Engineer: The target is a twin-arginine translocation signal domain-containing protein: MMSNISRRQFLKGAGVATLAVAAAGVLAGCSNVPDKPTPGVPDKTVHIYYMIGVQPVNGEPVEISVNGLATSVTYETIKANIPANVAADYDCAKKNYNIEKDGTVTVNLQKKASAKPTKQVMIRYYEGTKQLDSGEFTDFISYQDVEEDATKIDLSKLELEKTGYKLDERAAENGIIKAEGKKFYADVFVQEK

The starting design is a 63-residue minibinder: DDEETEYLVEQSTNTLKQLIRRLLREGKTPESRRRHREFIRRYARINAKKLAAHLARVARERQ

How does it sit?

Analyst: Every structure and binding effect here is computed, not measured. The binder lays two helices against the target. On helix 1, I20 and R21 rest against target F137, R21 and R25 form salt bridges with target D139, and R22 hydrogen-bonds to the backbone of target G59. On helix 2, F39, Y43 and I46 cover a strand-and-loop patch around target Y49, M51, P56 and P61, while R41 pairs with target D102.

Engineer: Does the binder change Y43F leave binding intact?

Analyst: No, it is predicted to impair binding. The parent's tyrosine lies against target M51 and P56 and hydrogen-bonds to the backbone of target V54. Phenylalanine keeps the ring without the hydroxyl, but the candidate has no reliable pose, so the cause stays open.

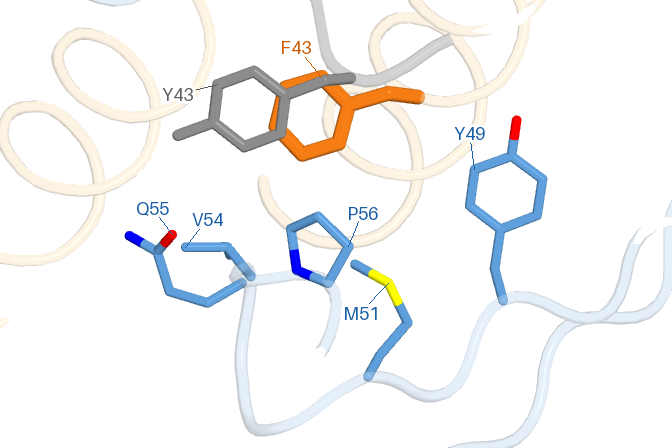
Y43F, with the old side chain gray, the new one orange, and target Y49, M51, V54, Q55 and P56 blue. Each close-up shows one of several predicted models, with close polar atoms joined by dashes; the discussion ignores those that don't recur across predictions.

Engineer: How does R25E stack up against the parent?

Analyst: Roughly level in predicted binding. On helix 1, a salt bridge with target D139 gives way to two neighboring negative charges. That would usually be unfavorable, so this pairing probably contributes little.

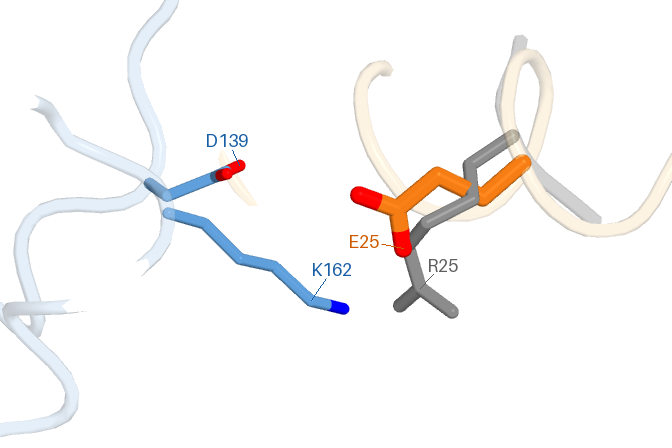
R25E beside target D139 and K162.

Engineer: Is R22E a gain or a loss?

Analyst: A large predicted loss. Arginine donates a hydrogen bond to the backbone of target G59, which glutamate cannot do, and the candidate cannot be placed with confidence. Repulsion from nearby target E60 may add to the cost.

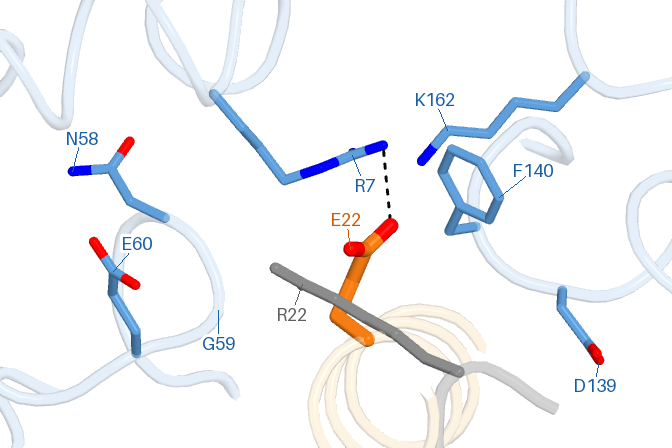
R22E with target residues including N58, G59, E60 and D139.

Engineer: Does binding survive K49R?

Analyst: Yes, and it is predicted to improve. The helix 2 lysine has no lasting partner, whereas arginine forms a salt bridge with target E100. Its longer reach and broad charged group plausibly make that pairing easier. This candidate becomes the parent.

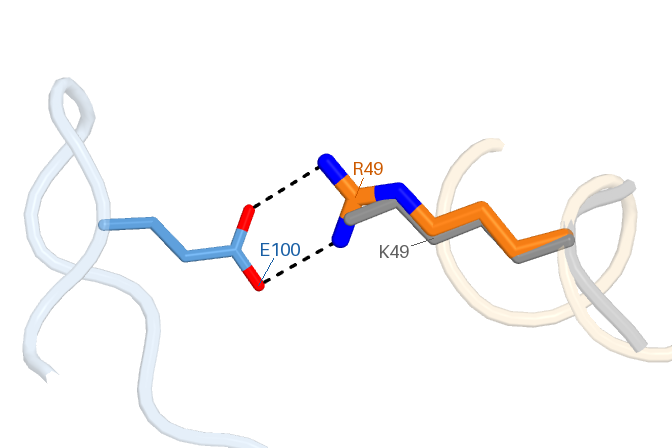
K49R and target E100, with the old binder laid onto the new pose.

Engineer: How does R35T with R45N compare with that parent?

Analyst: Far behind in the predictions, with no dependable pose. Both sit on helix 2. R35 has no regular contact, but R45 pairs with target E100 and D102 and hydrogen-bonds to target T104. Short, neutral asparagine cannot replace that network, making it the likelier cause, though the two changes are not separated.

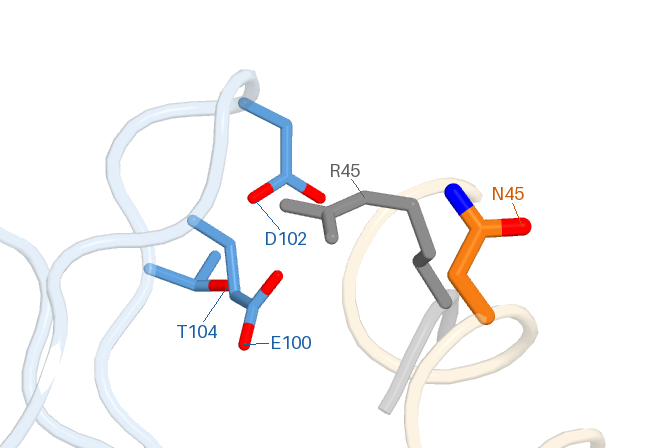
R45N beside target E100, D102 and T104.

Engineer: Do E3D and T13V together help or hurt?

Analyst: Seemingly neither; a computed wash. On helix 1, either acid at position 3 only grazes target K182 and K183. Valine 13 gains a nonpolar contact with target L19 that threonine lacks, without evident benefit to the pair.

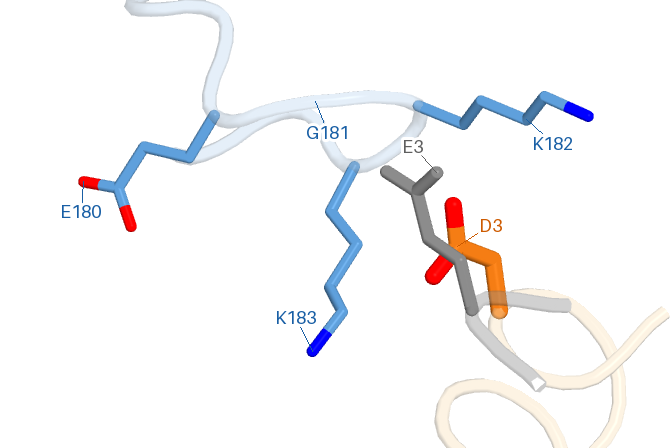
E3D near target E180, G181, K182 and K183.

Engineer: Does R42V leave binding intact?

Analyst: Yes, and modelled binding improves. This helix 2 arginine touches target H47 and Y49 and makes polar links to target D102 and T104. Valine simply nestles against target Y49 and T104. The pose shifts, bringing binder N14 onto target Y143, while binder R45 loses its bridge to target E100. A compact nonpolar group may suit this strand surface better than a long charged one. R42V joins K49R in the parent.

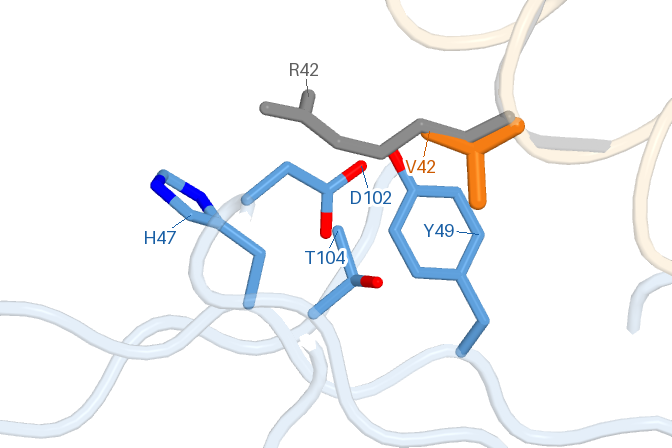
R42V with target H47, Y49, D102 and T104.

Engineer: Where does L24R stand against the parent?

Analyst: About level, as computed. The helix 1 leucine leans on target F137, which arginine only brushes. The binder moves and its E6 gains a salt bridge with target K183, perhaps offsetting the lost packing.

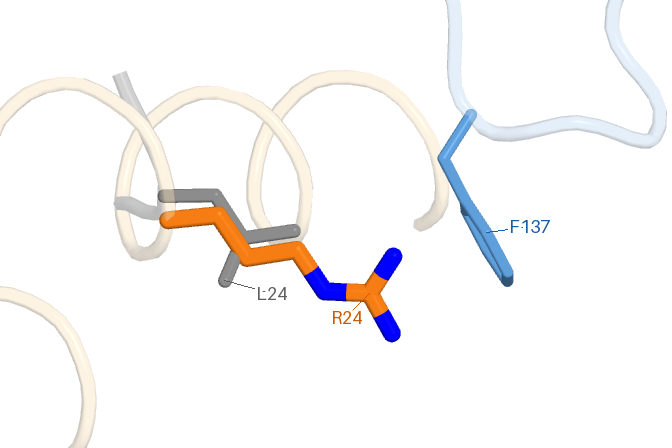
L24R beside target F137.

Engineer: Would you call F39V a gain or a loss?

Analyst: Neither, by prediction. The helix 2 ring spans target Y49, P56, G59, E60 and P61, and valine reaches only P61. In the shifted pose, however, binder L8, T15 and L19 settle against target V54, P56 and G59, respectively, which may compensate.

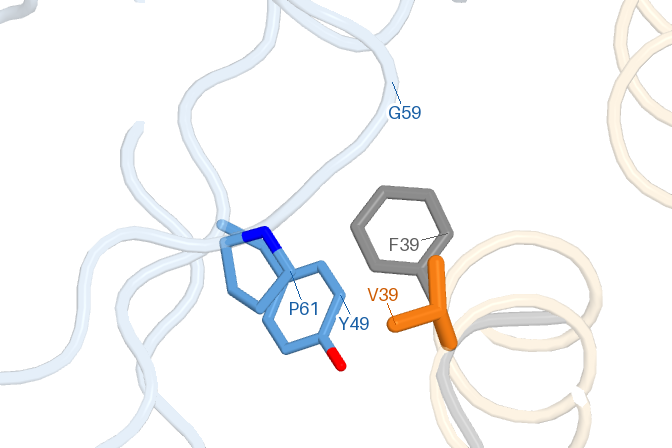
F39V with target Y49, G59 and P61, the old binder laid onto the new pose.

Engineer: Does binding hold up with Y43P?

Analyst: Yes, it is predicted to be essentially untouched. Proline gives up target M51 and the hydrogen bond to target V54, and sits against target Y49 and P56 as the pose adjusts. Proline usually strains a helix, so this tolerance may reflect a good fit for a small nonpolar residue. The parent keeps tyrosine.

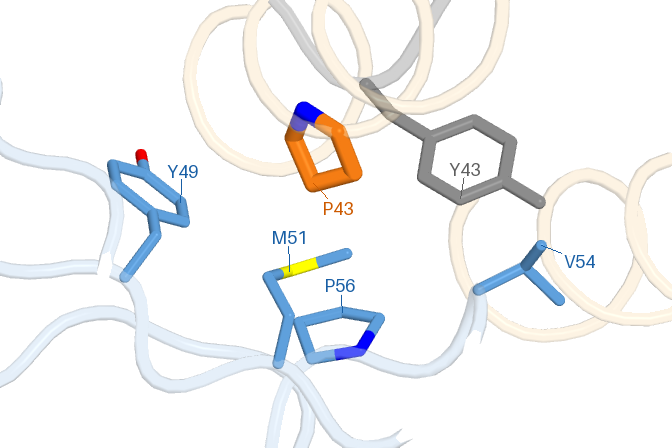
Y43P with target Y49, M51, V54 and P56.

Engineer: How does D1T stack up?

Analyst: Roughly level in modelled binding. Neither residue at the binder's N-terminal tip holds on to the target. Binder E3 loses its contacts with target K182, apparently at little cost.

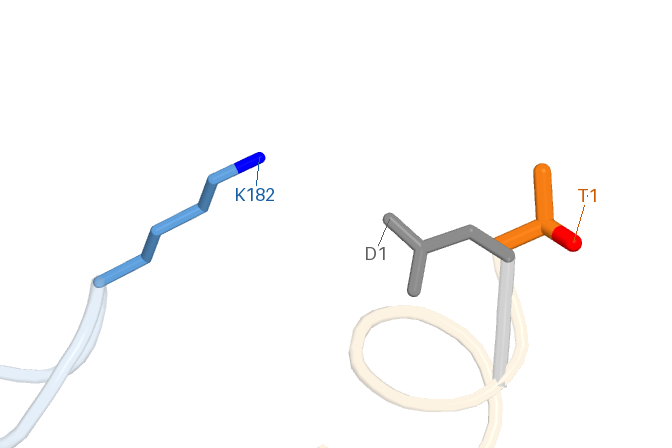
D1T near target K182.

Engineer: Is Q18L a gain or a loss, in your view?

Analyst: A wash, by prediction. On helix 1, glutamine's hydrogen bond to the backbone of target I141 is traded for leucine's contact with target D139. Binder N14 also lets go of target Y143, suggesting that these particular links are dispensable.

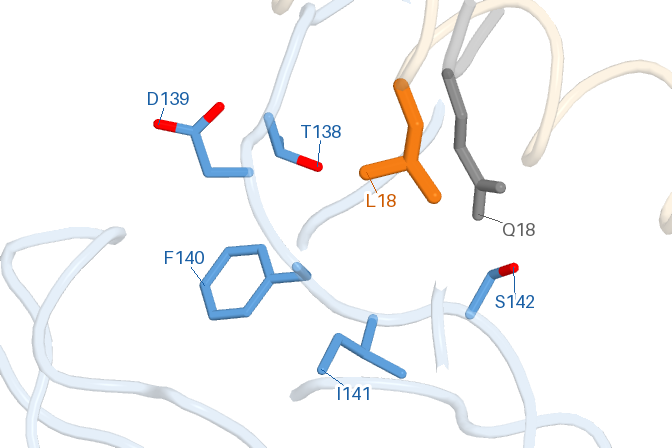
Q18L beside target T138, D139, F140, I141 and S142.

Engineer: Do Q18N and R45P together leave binding intact?

Analyst: No, they are expected to impair it severely, and no trustworthy pose emerges. In the parent, Q18 bonds to the backbone of target I141, and R45 engages target D102 and T104. Asparagine shortens the reach at 18, while proline removes the charge at 45 and may distort helix 2. Suspicion again falls on losing R45, but either change could contribute.

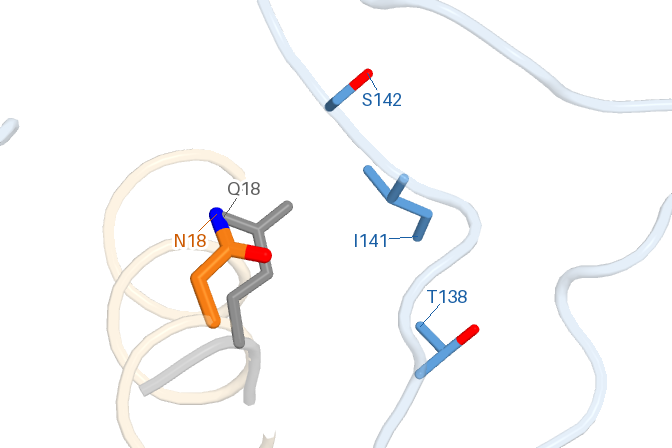
Q18N with target T138, I141 and S142, the candidate laid onto the parent's pose.

Engineer: How does R49Q compare with the parent?

Analyst: Behind it in predicted binding. The salt bridge with target E100 disappears, and neutral glutamine finds no stable partner. Together with the lysine comparison, this suggests that the site rewards both arginine's charge and its shape.

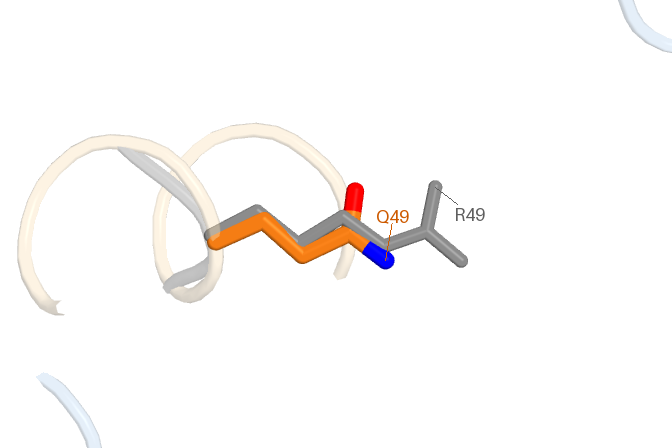
R49Q, with the old binder laid onto the new pose and no target residue near enough to draw.

Engineer: Is E6K with Y43V a gain or a loss?

Analyst: A predicted gain. Position 6, on helix 1, has no persistent contact before or after. Valine 43 fits against target Y49 and P56, giving up tyrosine's contacts with target M51 and V54. The pose shifts, and binder E10 loses its bridge to target K183. Compact packing at 43 may help, but so may the charge reversal at 6, so neither gets sole credit. Both changes enter the parent.

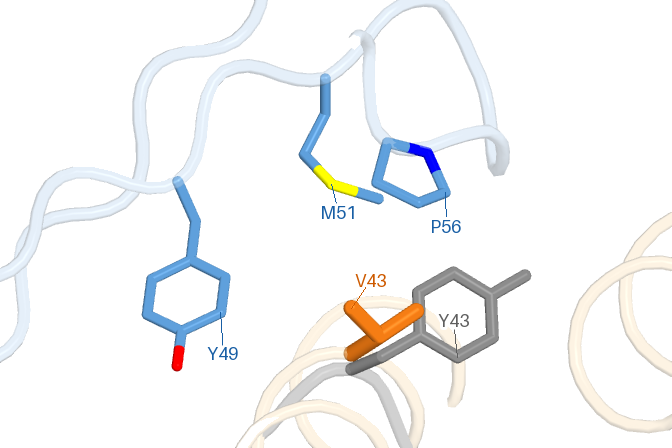
Y43V with target Y49, M51 and P56, the old binder laid onto the new pose.

Engineer: Does Q18L leave binding intact in this new parent?

Analyst: Yes, essentially unchanged as modelled. Here glutamine bonds to the backbone of target F140, while leucine, in a shifted pose, only skims target F10. Once more the hydrogen bond at 18 looks optional, and the parent stays as it is.

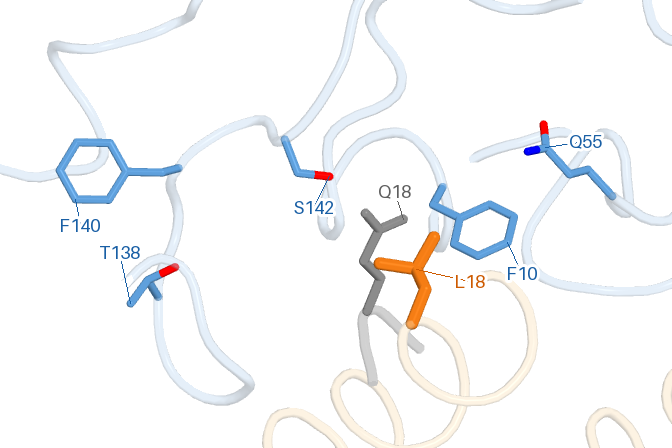
Q18L with target F10, Q55, T138, F140 and S142.

Engineer: How does F39H with N47F stack up?

Analyst: Behind the parent, by prediction. Histidine 39 retains only target P61 from phenylalanine's broad footprint. Further along helix 2, N47 hydrogen-bonds to the backbone of target V54, whereas phenylalanine there makes no lasting contact. The pose also moves. Since F39V shrinks the same footprint harmlessly in an earlier parent, losing N47 may matter, but that change is not isolated.

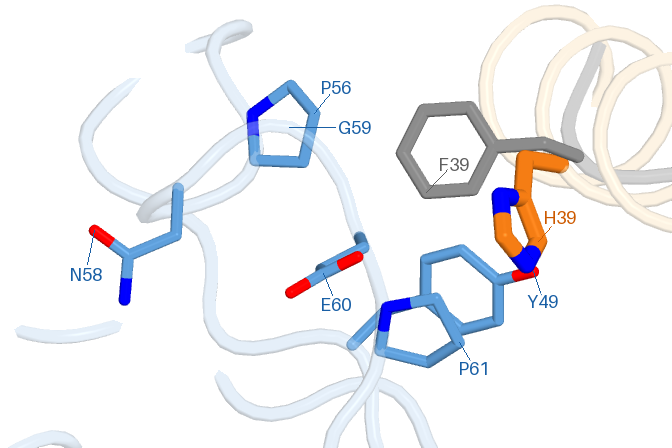
F39H with target Y49, P56, N58, G59, E60 and P61.

Engineer: Do I20Y and R21M amount to a gain or a loss?

Analyst: A computed loss. In the parent, both helix 1 residues lie against target F137, and R21 also meets target T138. In the altered pose, methionine is disengaged, while tyrosine lies on a different patch, target H47, E60 and P61, and hydrogen-bonds to target E63. The new contacts apparently fail to replace the old, though neither change can be blamed alone.

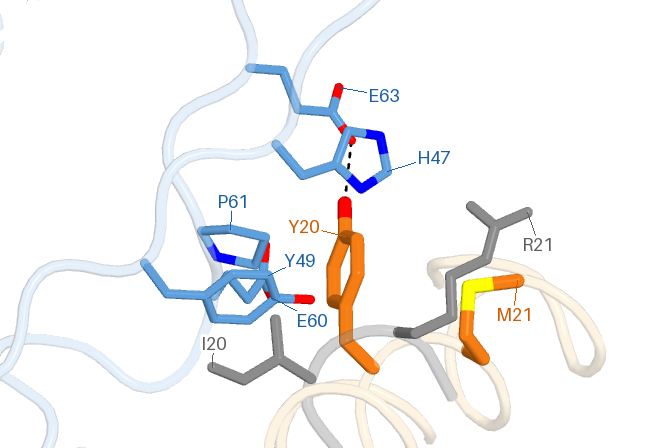
I20Y and R21M with target H47, Y49, E60, P61 and E63, the old binder laid onto the new pose.

Engineer: Which candidate ranks best overall?

Analyst: The one carrying E6K, R42V, Y43V and K49R. Its predicted binding is far better than the starting design's, and its interface is modelled with confidence. Its sequence is: DDEETKYLVEQSTNTLKQLIRRLLREGKTPESRRRHREFIRVVARINARKLAAHLARVARERQ

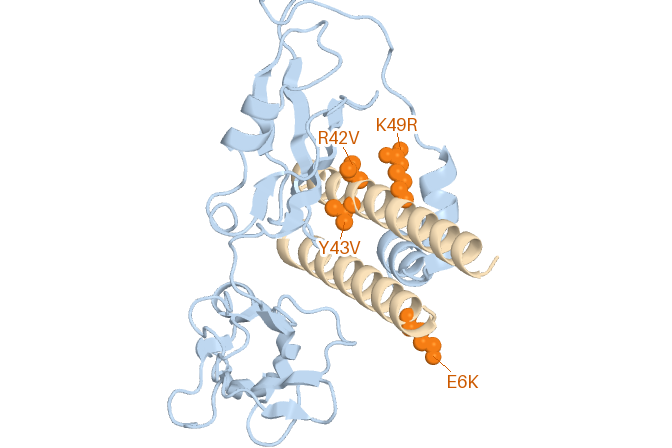
The whole final complex, with the target pale blue, the binder pale orange and the side chains that differ from the start as orange spheres.

Engineer: What does this target want from a binder?

Analyst: The predictions favor a helix 2 with a nonpolar center and positive charge alongside. Valine suits position 42 and, with less certainty, 43. Together with F39 and I46, they cover the surface around target Y49, M51 and P56. Arginine at 49 pairs with target E100, and arginine at 45 appears to anchor the binder to target E100, D102 and T104. Along the target's loops, the predictions favor keeping binder R22 for target G59 and E60, and probably binder N47 for target V54 and binder I20 and R21 for target F137.

They disfavor an acid at binder position 22, glutamine at 49 and phenylalanine at 43. Replacing R45, the F39 and N47 pair, or the I20 and R21 pair also looks risky, though that evidence comes from combined changes. Binder positions 1, 3, 13, 24 and 25 tolerate the replacements tried, as does 18 with leucine, so a modelled contact alone is weak evidence that a residue is needed.